User: The target is glutaredoxin from Pseudomonadota.

Target sequence: MTIKIEVFAVPGCPNCAKPQAKLRDVVADFGPDKVHWREVDLLEEMDYAIDLGIMGASALAIDGKLVFASLPKPKALRRELLKRLGGQPASARTH

Starting binder: QKKKSEKDIKLMYKYIIYFYRILKYHLKKFKNDKIFKEATSIATRFLGYLENGDYDKISLSDIKEAIKAFLKFIAKIEDDDDDD

The predicted pose of the binder on its target:
Amino acid sequence: MTIKIEVFAVPGCPNCAKPQAKLRDVVADFGPDKVHWREVDLLEEMDYAIDLGIMGASALAIDGKLVFASLPKPKALRRELLKRLGGQPASARTH
Amino acid sequence: QKKKSEKDIKLMYKYIIYFYRILKYHLKKFKNDKIFKEATSIATRFLGYLENGDYDKISLSDIKEAIKAFLKFIAKIEDDDDDD
């Protein structure tokens, strides 16, 4: 089971790059077999953004559904991913 | 003369409704902003064309470009808040 993360942003958003990099690091801790990361140009995929209900300049969708109406803080994304995977990131497997 | 299909008209309504949803979502922050007021006026004019059957006065591309312009504006302004 691979969780699909799609991060939507308007190109050239000055304050989007830093939050996106932090979220990319969170996703990397889970490993590519657990969580897949895709960065989406909001303006190029407007039909998809409409279907998801995106109304801001950025958003984060999980498995094709809007979960965060704007980019979440790293801890919020980590908590959501842990809930969906039933526990631990791949890099911190503990029994 | 060229006529718009029902599918084309339906898609234009879908995008204009989306434009209004975006405007409503940002209303509290930008209600007094000139660019926000212009975007609202444009959306209202586009809806008027559809409601009056003036389909040759508007295209899906016109609606998309108006939405893109507003989202680019929002993206530029929202860069002032770094604590999210």
């Amino acid at each position: 089971m691979t969780i699909k993360i799609e991060v939507f942003a308007v190109p050239g958003c000055p304050n989007c790059a830093k939050p996106q990099a932090k979220l990319r690091d969170v996703v990397a801790d889970f490993g590519p077999d657990k969580v897949h990361w895709r960065e989406v140009d909001l303006l190029e995929e407007m039909d998809y953004a409409i279907d998801l209900g995106i109304m801001g300049a950025s958003a984060l969708a999980i498995d094709g559904k809007l979960v965060f109406a704007s980019l979440p803080k790293p801890k919020a994304l980590r908590r959501e991913l842990l809930k969906r995977l039933g526990g631990q990131p791949a890099s911190a497997r503990t029994h | 003369q060229k006529k718009k299909s029902e599918k084309d008209i339906k898609l234009m309504y879908k995008y204009i409704i989306y434009f209004y949803r975006i405007l409503k979502y940002h209303l509290k922050k930008f209600k007094n902003d000139k660019i926000f007021k212009e975007a609202t006026s444009i959306a209202t004019r586009f809806l008027g064309y559809l409601e009056n059957g003036d389909y040759d006065k508007i295209s899906l591309s016109d609606i998309k470009e108006a939405i893109k312009a507003f989202l680019k504006f929002i993206a530029k302004i929202e860069d002032d808040d770094d604590d999210d």

All structures and binding effects here are computed rather than measured.

In the first trial, is D to Q at position 83 predicted to make the binder bind more tightly or more loosely?

Advisor: Neither; it is predicted to bind about as well. Both side chains only graze target K73 from the binder's tail, so the charge seems to matter little. The starting binder remains the template.

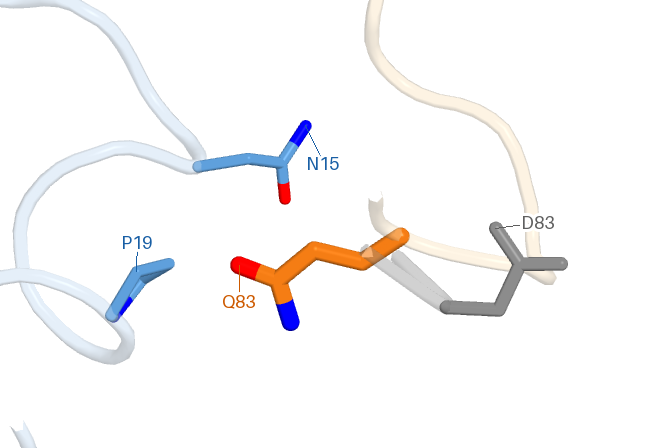
D to Q at position 83 with target N15 and P19, showing the old side chain in gray, the new in orange and target residues in blue. In every panel, a dashed line is a polar contact in that particular model; only those that persist from model to model count as bonds in the text.

User: Is binding gained or reduced with A to F at position 75?

Advisor: Greatly reduced, in the prediction. On the binder's third helix, A75 nestles against target V10 and C13. Phenylalanine loses those contacts and meets target A57 instead, suggesting that the ring is too large for this spot. Alanine stays.

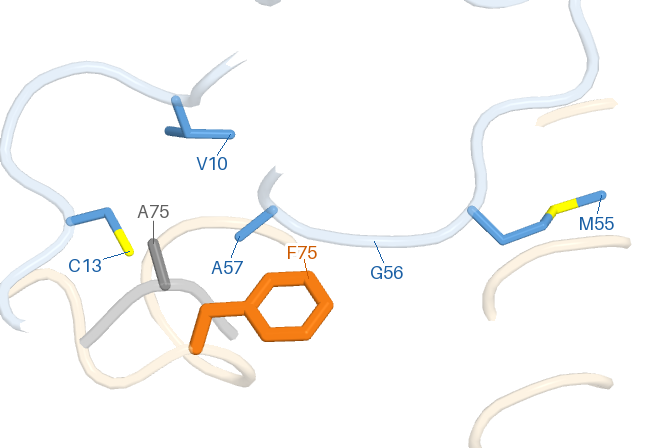
A to F at position 75, with target V10, C13, M55, G56 and A57.

User: How is binding affected by D to N at position 84?

Advisor: It isn't, really, as modelled. The binder's last residue only brushes target K73, and asparagine makes no lasting contact. There seems little to lose, and the template is unchanged.

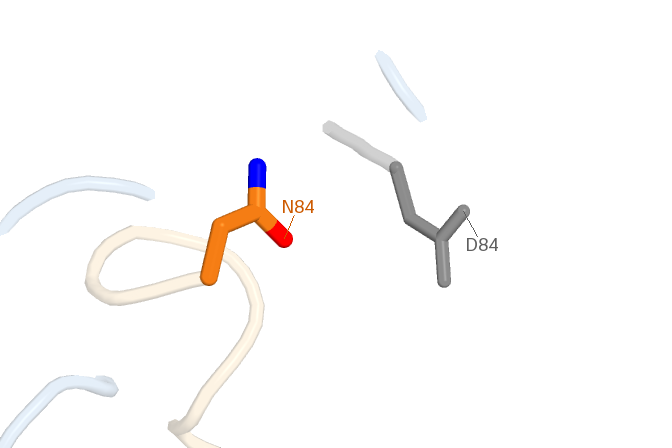
D to N at position 84, with the old binder laid onto the new pose and no target residue close enough to draw.

User: Could I to W at position 22 give the binder a tighter hold?

Advisor: No, a far looser hold is predicted. I22, on the binder's first helix, rests against target M55. With tryptophan, the binder cannot be placed reliably on the target. Crowding by the large ring is plausible, though there are no new contacts to confirm it. Isoleucine stays.

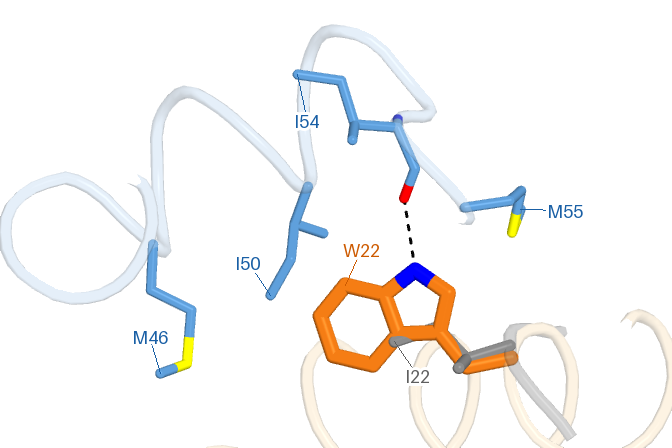
I to W at position 22, with target M46, I50, I54 and M55.

User: What does D to L at position 79 do to binding?

Advisor: Nothing notable; predicted binding holds steady. On the third helix, leucine lies against target N15 just as aspartate does, so this contact apparently needs no charge. The template keeps D79.

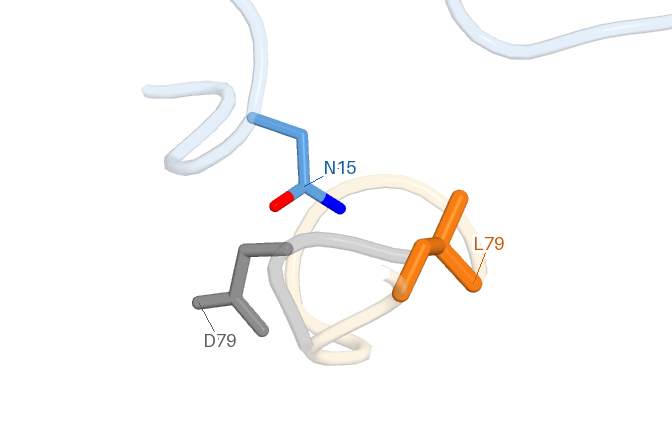
D to L at position 79 with target N15, the old binder laid onto the new pose.

User: Does D to Y at position 84 leave binding intact?

Advisor: Yes, essentially untouched in the prediction. The faint contact with target K73 goes, and the aromatic ring finds no stable partner on the target. The edit is not kept.

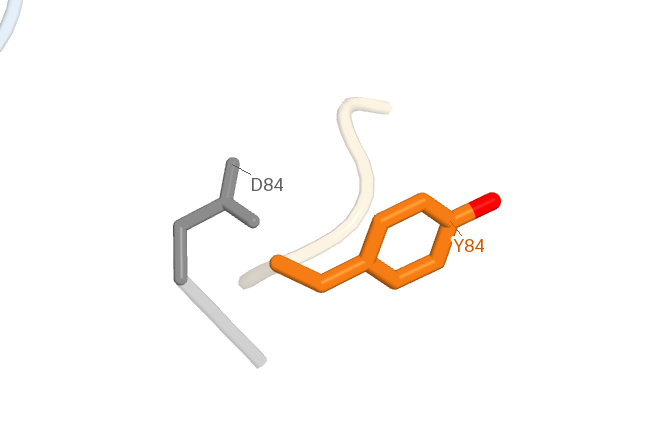
D to Y at position 84, with the old binder laid onto the new pose and no target residue within drawing range.

User: With D to E at position 79, is binding tighter or looser than the template's?

Advisor: Neither; the computed binding is similar. Glutamate keeps the contact with target N15 and adds a hydrogen bond to it involving the backbone. That bond brings no clear benefit, so D79 stays.

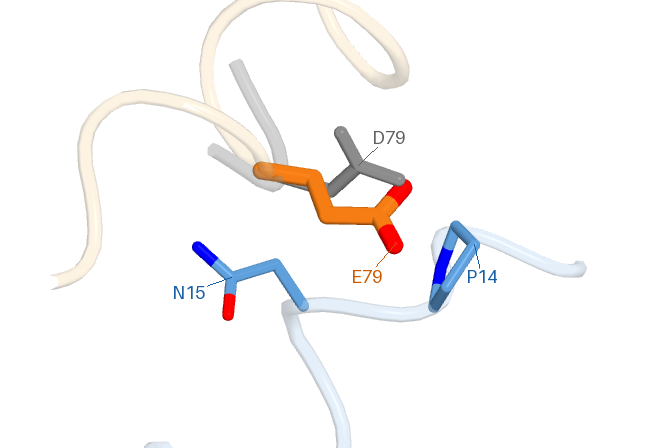
D to E at position 79, with target P14 and N15.

User: Is binding gained or reduced with L to M at position 71?

Advisor: Neither; it is predicted to be unchanged. L71, on the third helix, makes a hydrophobic contact with target L43. Methionine preserves it and also reaches target G56. Another nonpolar side chain of similar size seems to serve equally well, and the template retains leucine.

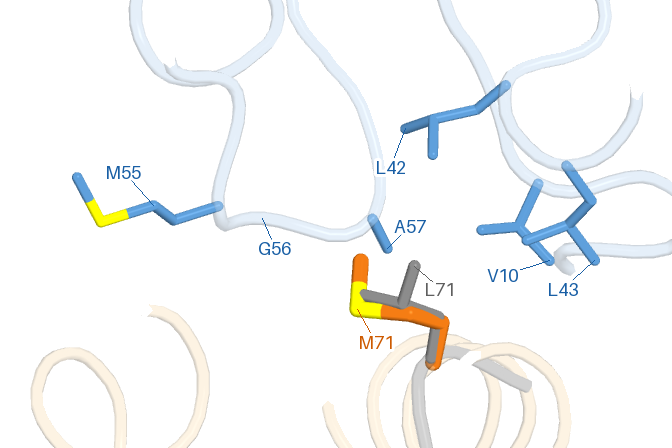
L to M at position 71, with target V10, L42, L43, M55, G56 and A57.

User: How is binding affected by I to V at position 67?

Advisor: Hardly at all, by prediction. The smaller valine still touches target M46 from the third helix, and binder K64 now meets M46 too, perhaps offsetting the lost methyl group. I67 stays.

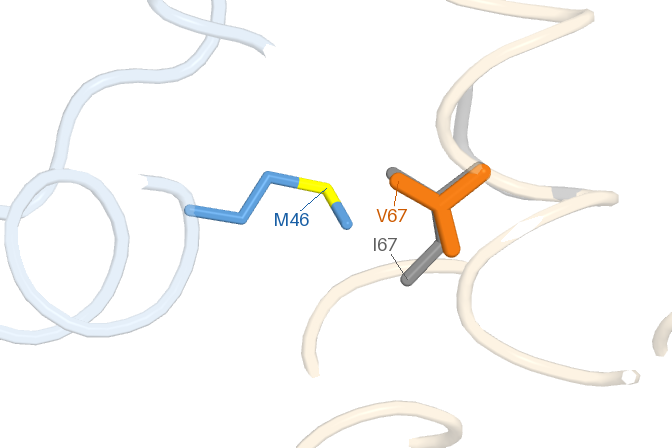
I to V at position 67, with target M46.

User: Could D to F at position 79 tighten the hold?

Advisor: No, the modelled hold stays similar. Phenylalanine leans on target N15, as aspartate does. Acidic, aliphatic and aromatic side chains all fare alike here, suggesting an undemanding contact. The template is unchanged.

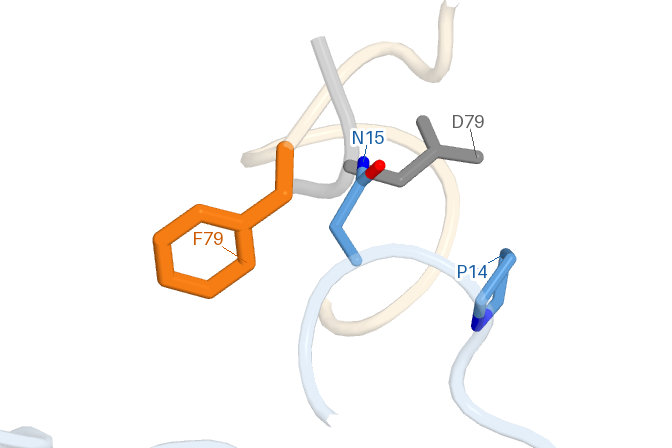
D to F at position 79, with target P14 and N15.

User: What does D to N at position 83 do to binding?

Advisor: Nothing notable is predicted. Asparagine skims target K73 as aspartate does, again suggesting that this tail charge contributes little. D83 stays.

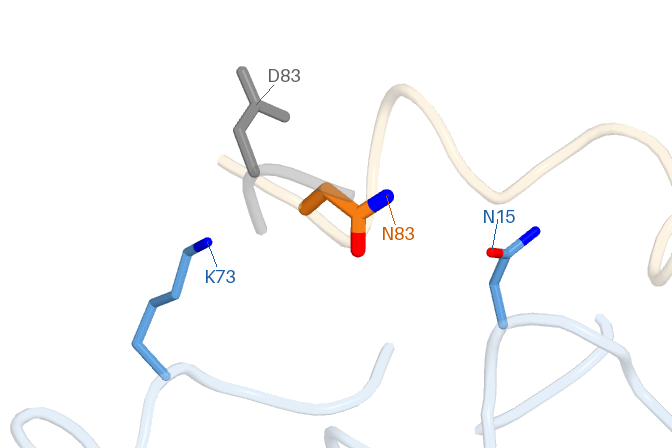
D to N at position 83, with target N15 and K73.

User: Does K to R at position 14 leave binding intact?

Advisor: Yes, and it is predicted to improve it. On the first helix, K14 lies against target I50 and forms a salt bridge with target D51. Arginine keeps both, adding a salt bridge to target D47 and a hydrogen bond to that residue's backbone. Its broad, positively charged guanidinium group probably spans the acidic patch better than lysine's amine. This variant becomes the template.

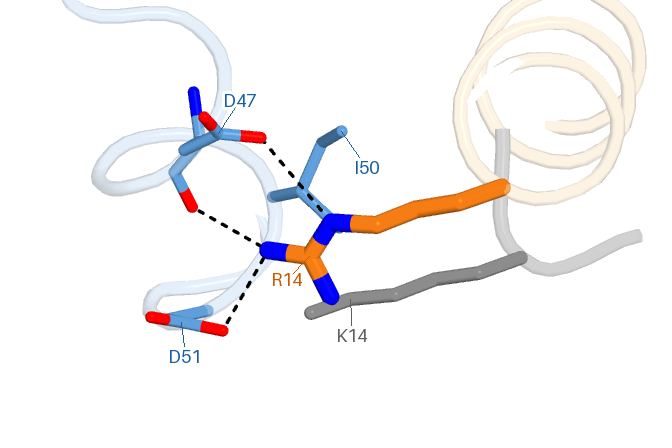
K to R at position 14, with target D47, I50 and D51.

User: Does D to E at position 84 make binding tighter or looser than the new template's?

Advisor: Neither; about the same is expected. In this template D84 has no persistent contact with the target, and the longer glutamate gains none. The edit is set aside.

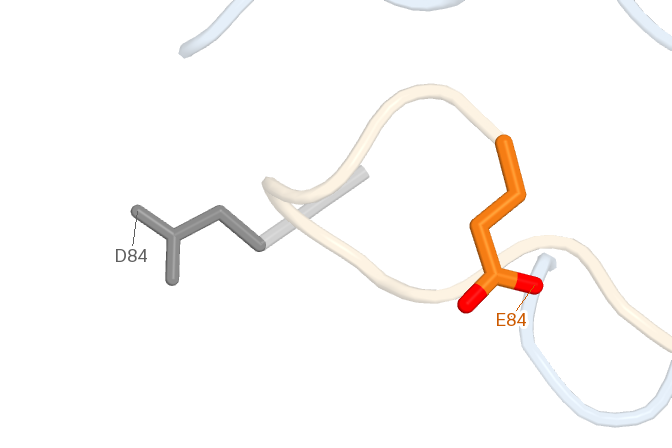
D to E at position 84, with the old binder laid onto the new pose and no target residue near enough to show.

User: Is binding gained or reduced with L to N at position 71?

Advisor: Sharply reduced, in the prediction. Leucine sits against target L43, whereas the asparagine variant has no dependable placement on the target. Since methionine is tolerated, the likely problem is a shorter, polar side chain facing a hydrophobic surface. L71 stays.

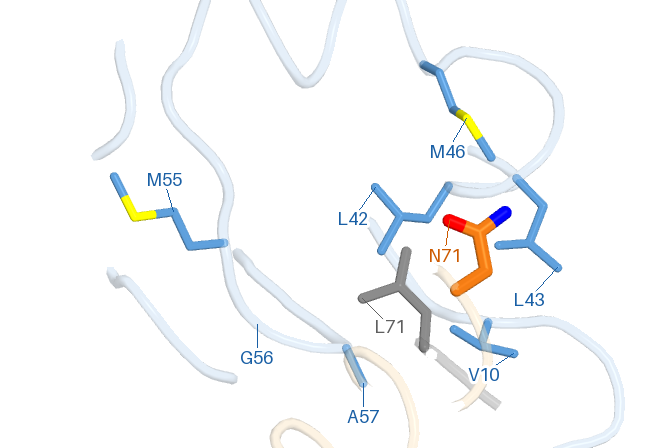
L to N at position 71, the variant laid onto the earlier design's pose, with target V10, L42, L43, M46, M55, G56 and A57.

User: How is binding affected by R to E at position 14?

Advisor: Very negatively, as computed. Arginine's interactions with target D47, I50 and D51 all disappear, and glutamate forms no stable replacement. Its negative charge is probably repelled by the aspartates that attract lysine and arginine. The template keeps R14.

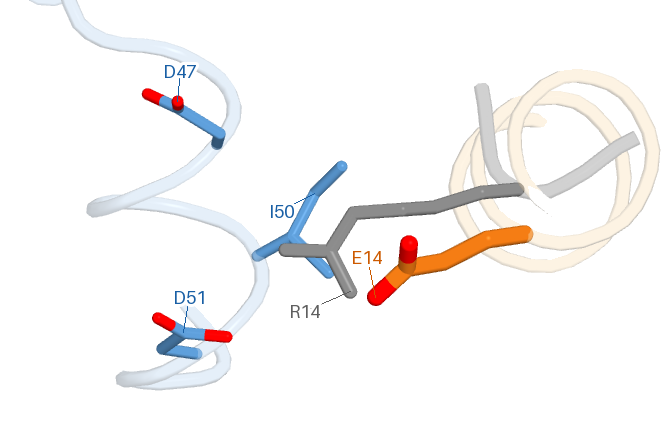
R to E at position 14, with target D47, I50 and D51.

User: Could R to A at position 21 give a tighter hold?

Advisor: No, the predicted hold stays similar. R21, on the first helix, has only a glancing contact with target M55, while alanine settles against it. The long, charged side chain seems dispensable, but removing it gains nothing clear, so R21 stays.

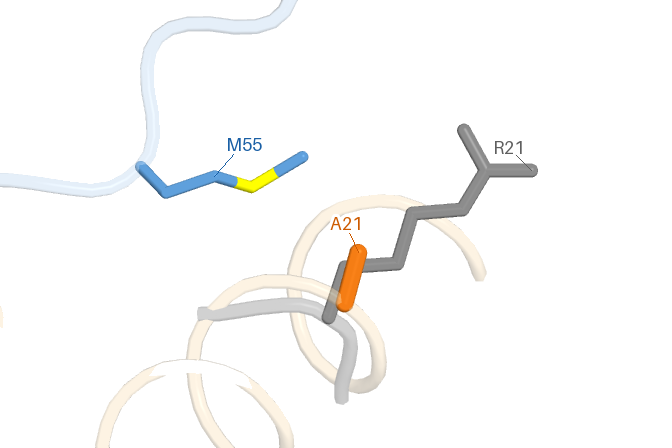
R to A at position 21, with target M55.

User: What does Y to W at position 18 do to binding?

Advisor: It strengthens predicted binding. In the template, Y18 on the first helix touches target I50 and hydrogen-bonds to the backbone of target I54. Tryptophan retains both interactions and also contacts target M46 and A49. Its larger ring probably covers more of this hydrophobic patch while still offering a hydrogen-bond donor. This variant becomes the template.

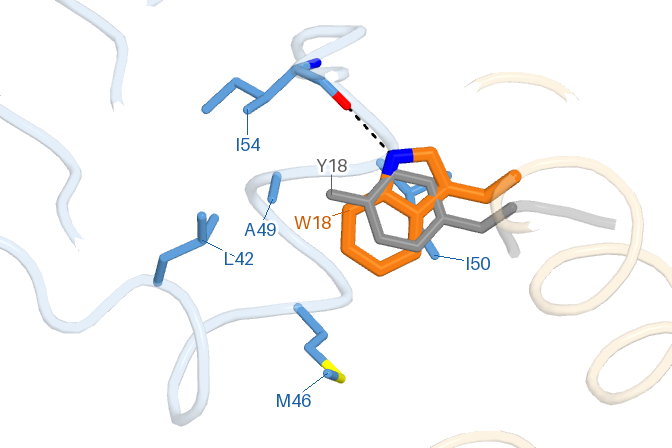
Y to W at position 18, with target L42, M46, A49, I50 and I54.

User: Which design is best overall?

Advisor: The one carrying K to R at position 14 and Y to W at position 18. It is predicted to bind far better than the starting binder, with a confidently modelled interface.

Final binder: QKKKSEKDIKLMYRYIIWFYRILKYHLKKFKNDKIFKEATSIATRFLGYLENGDYDKISLSDIKEAIKAFLKFIAKIEDDDDDD

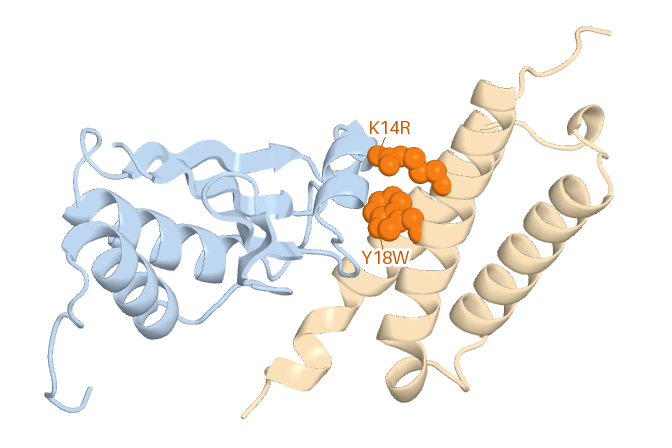
The whole final complex, with the target in pale blue, the binder in pale orange and the side chains that differ from the start as orange spheres.

User: What does this target want from a binder?

Advisor: The predictions favor hydrophobic coverage from the binder's first and third helices, with a positive charge facing target D47 and D51.

On the first helix, they favor arginine at 14 for those aspartates, and tryptophan at 18 for target M46, A49, I50 and the I54 backbone. Binder I22 suits target M55. Binder Y15 hydrogen-bonds to target D47 and binder Y25 touches target M55, though neither is varied.

On the third helix, they favor leucine or methionine at 71 against target L43, isoleucine or valine at 67 against target M46, and a small residue such as alanine at 75 against target V10 and C13. Binder K64, K68, K72 and I74 also make contacts but are untested.

Binder positions 21, 79, 83 and 84 tolerate the edits tried without clear gain. The predictions argue against a negative charge at 14, a short polar residue at 71, and bulky rings at 22 or 75.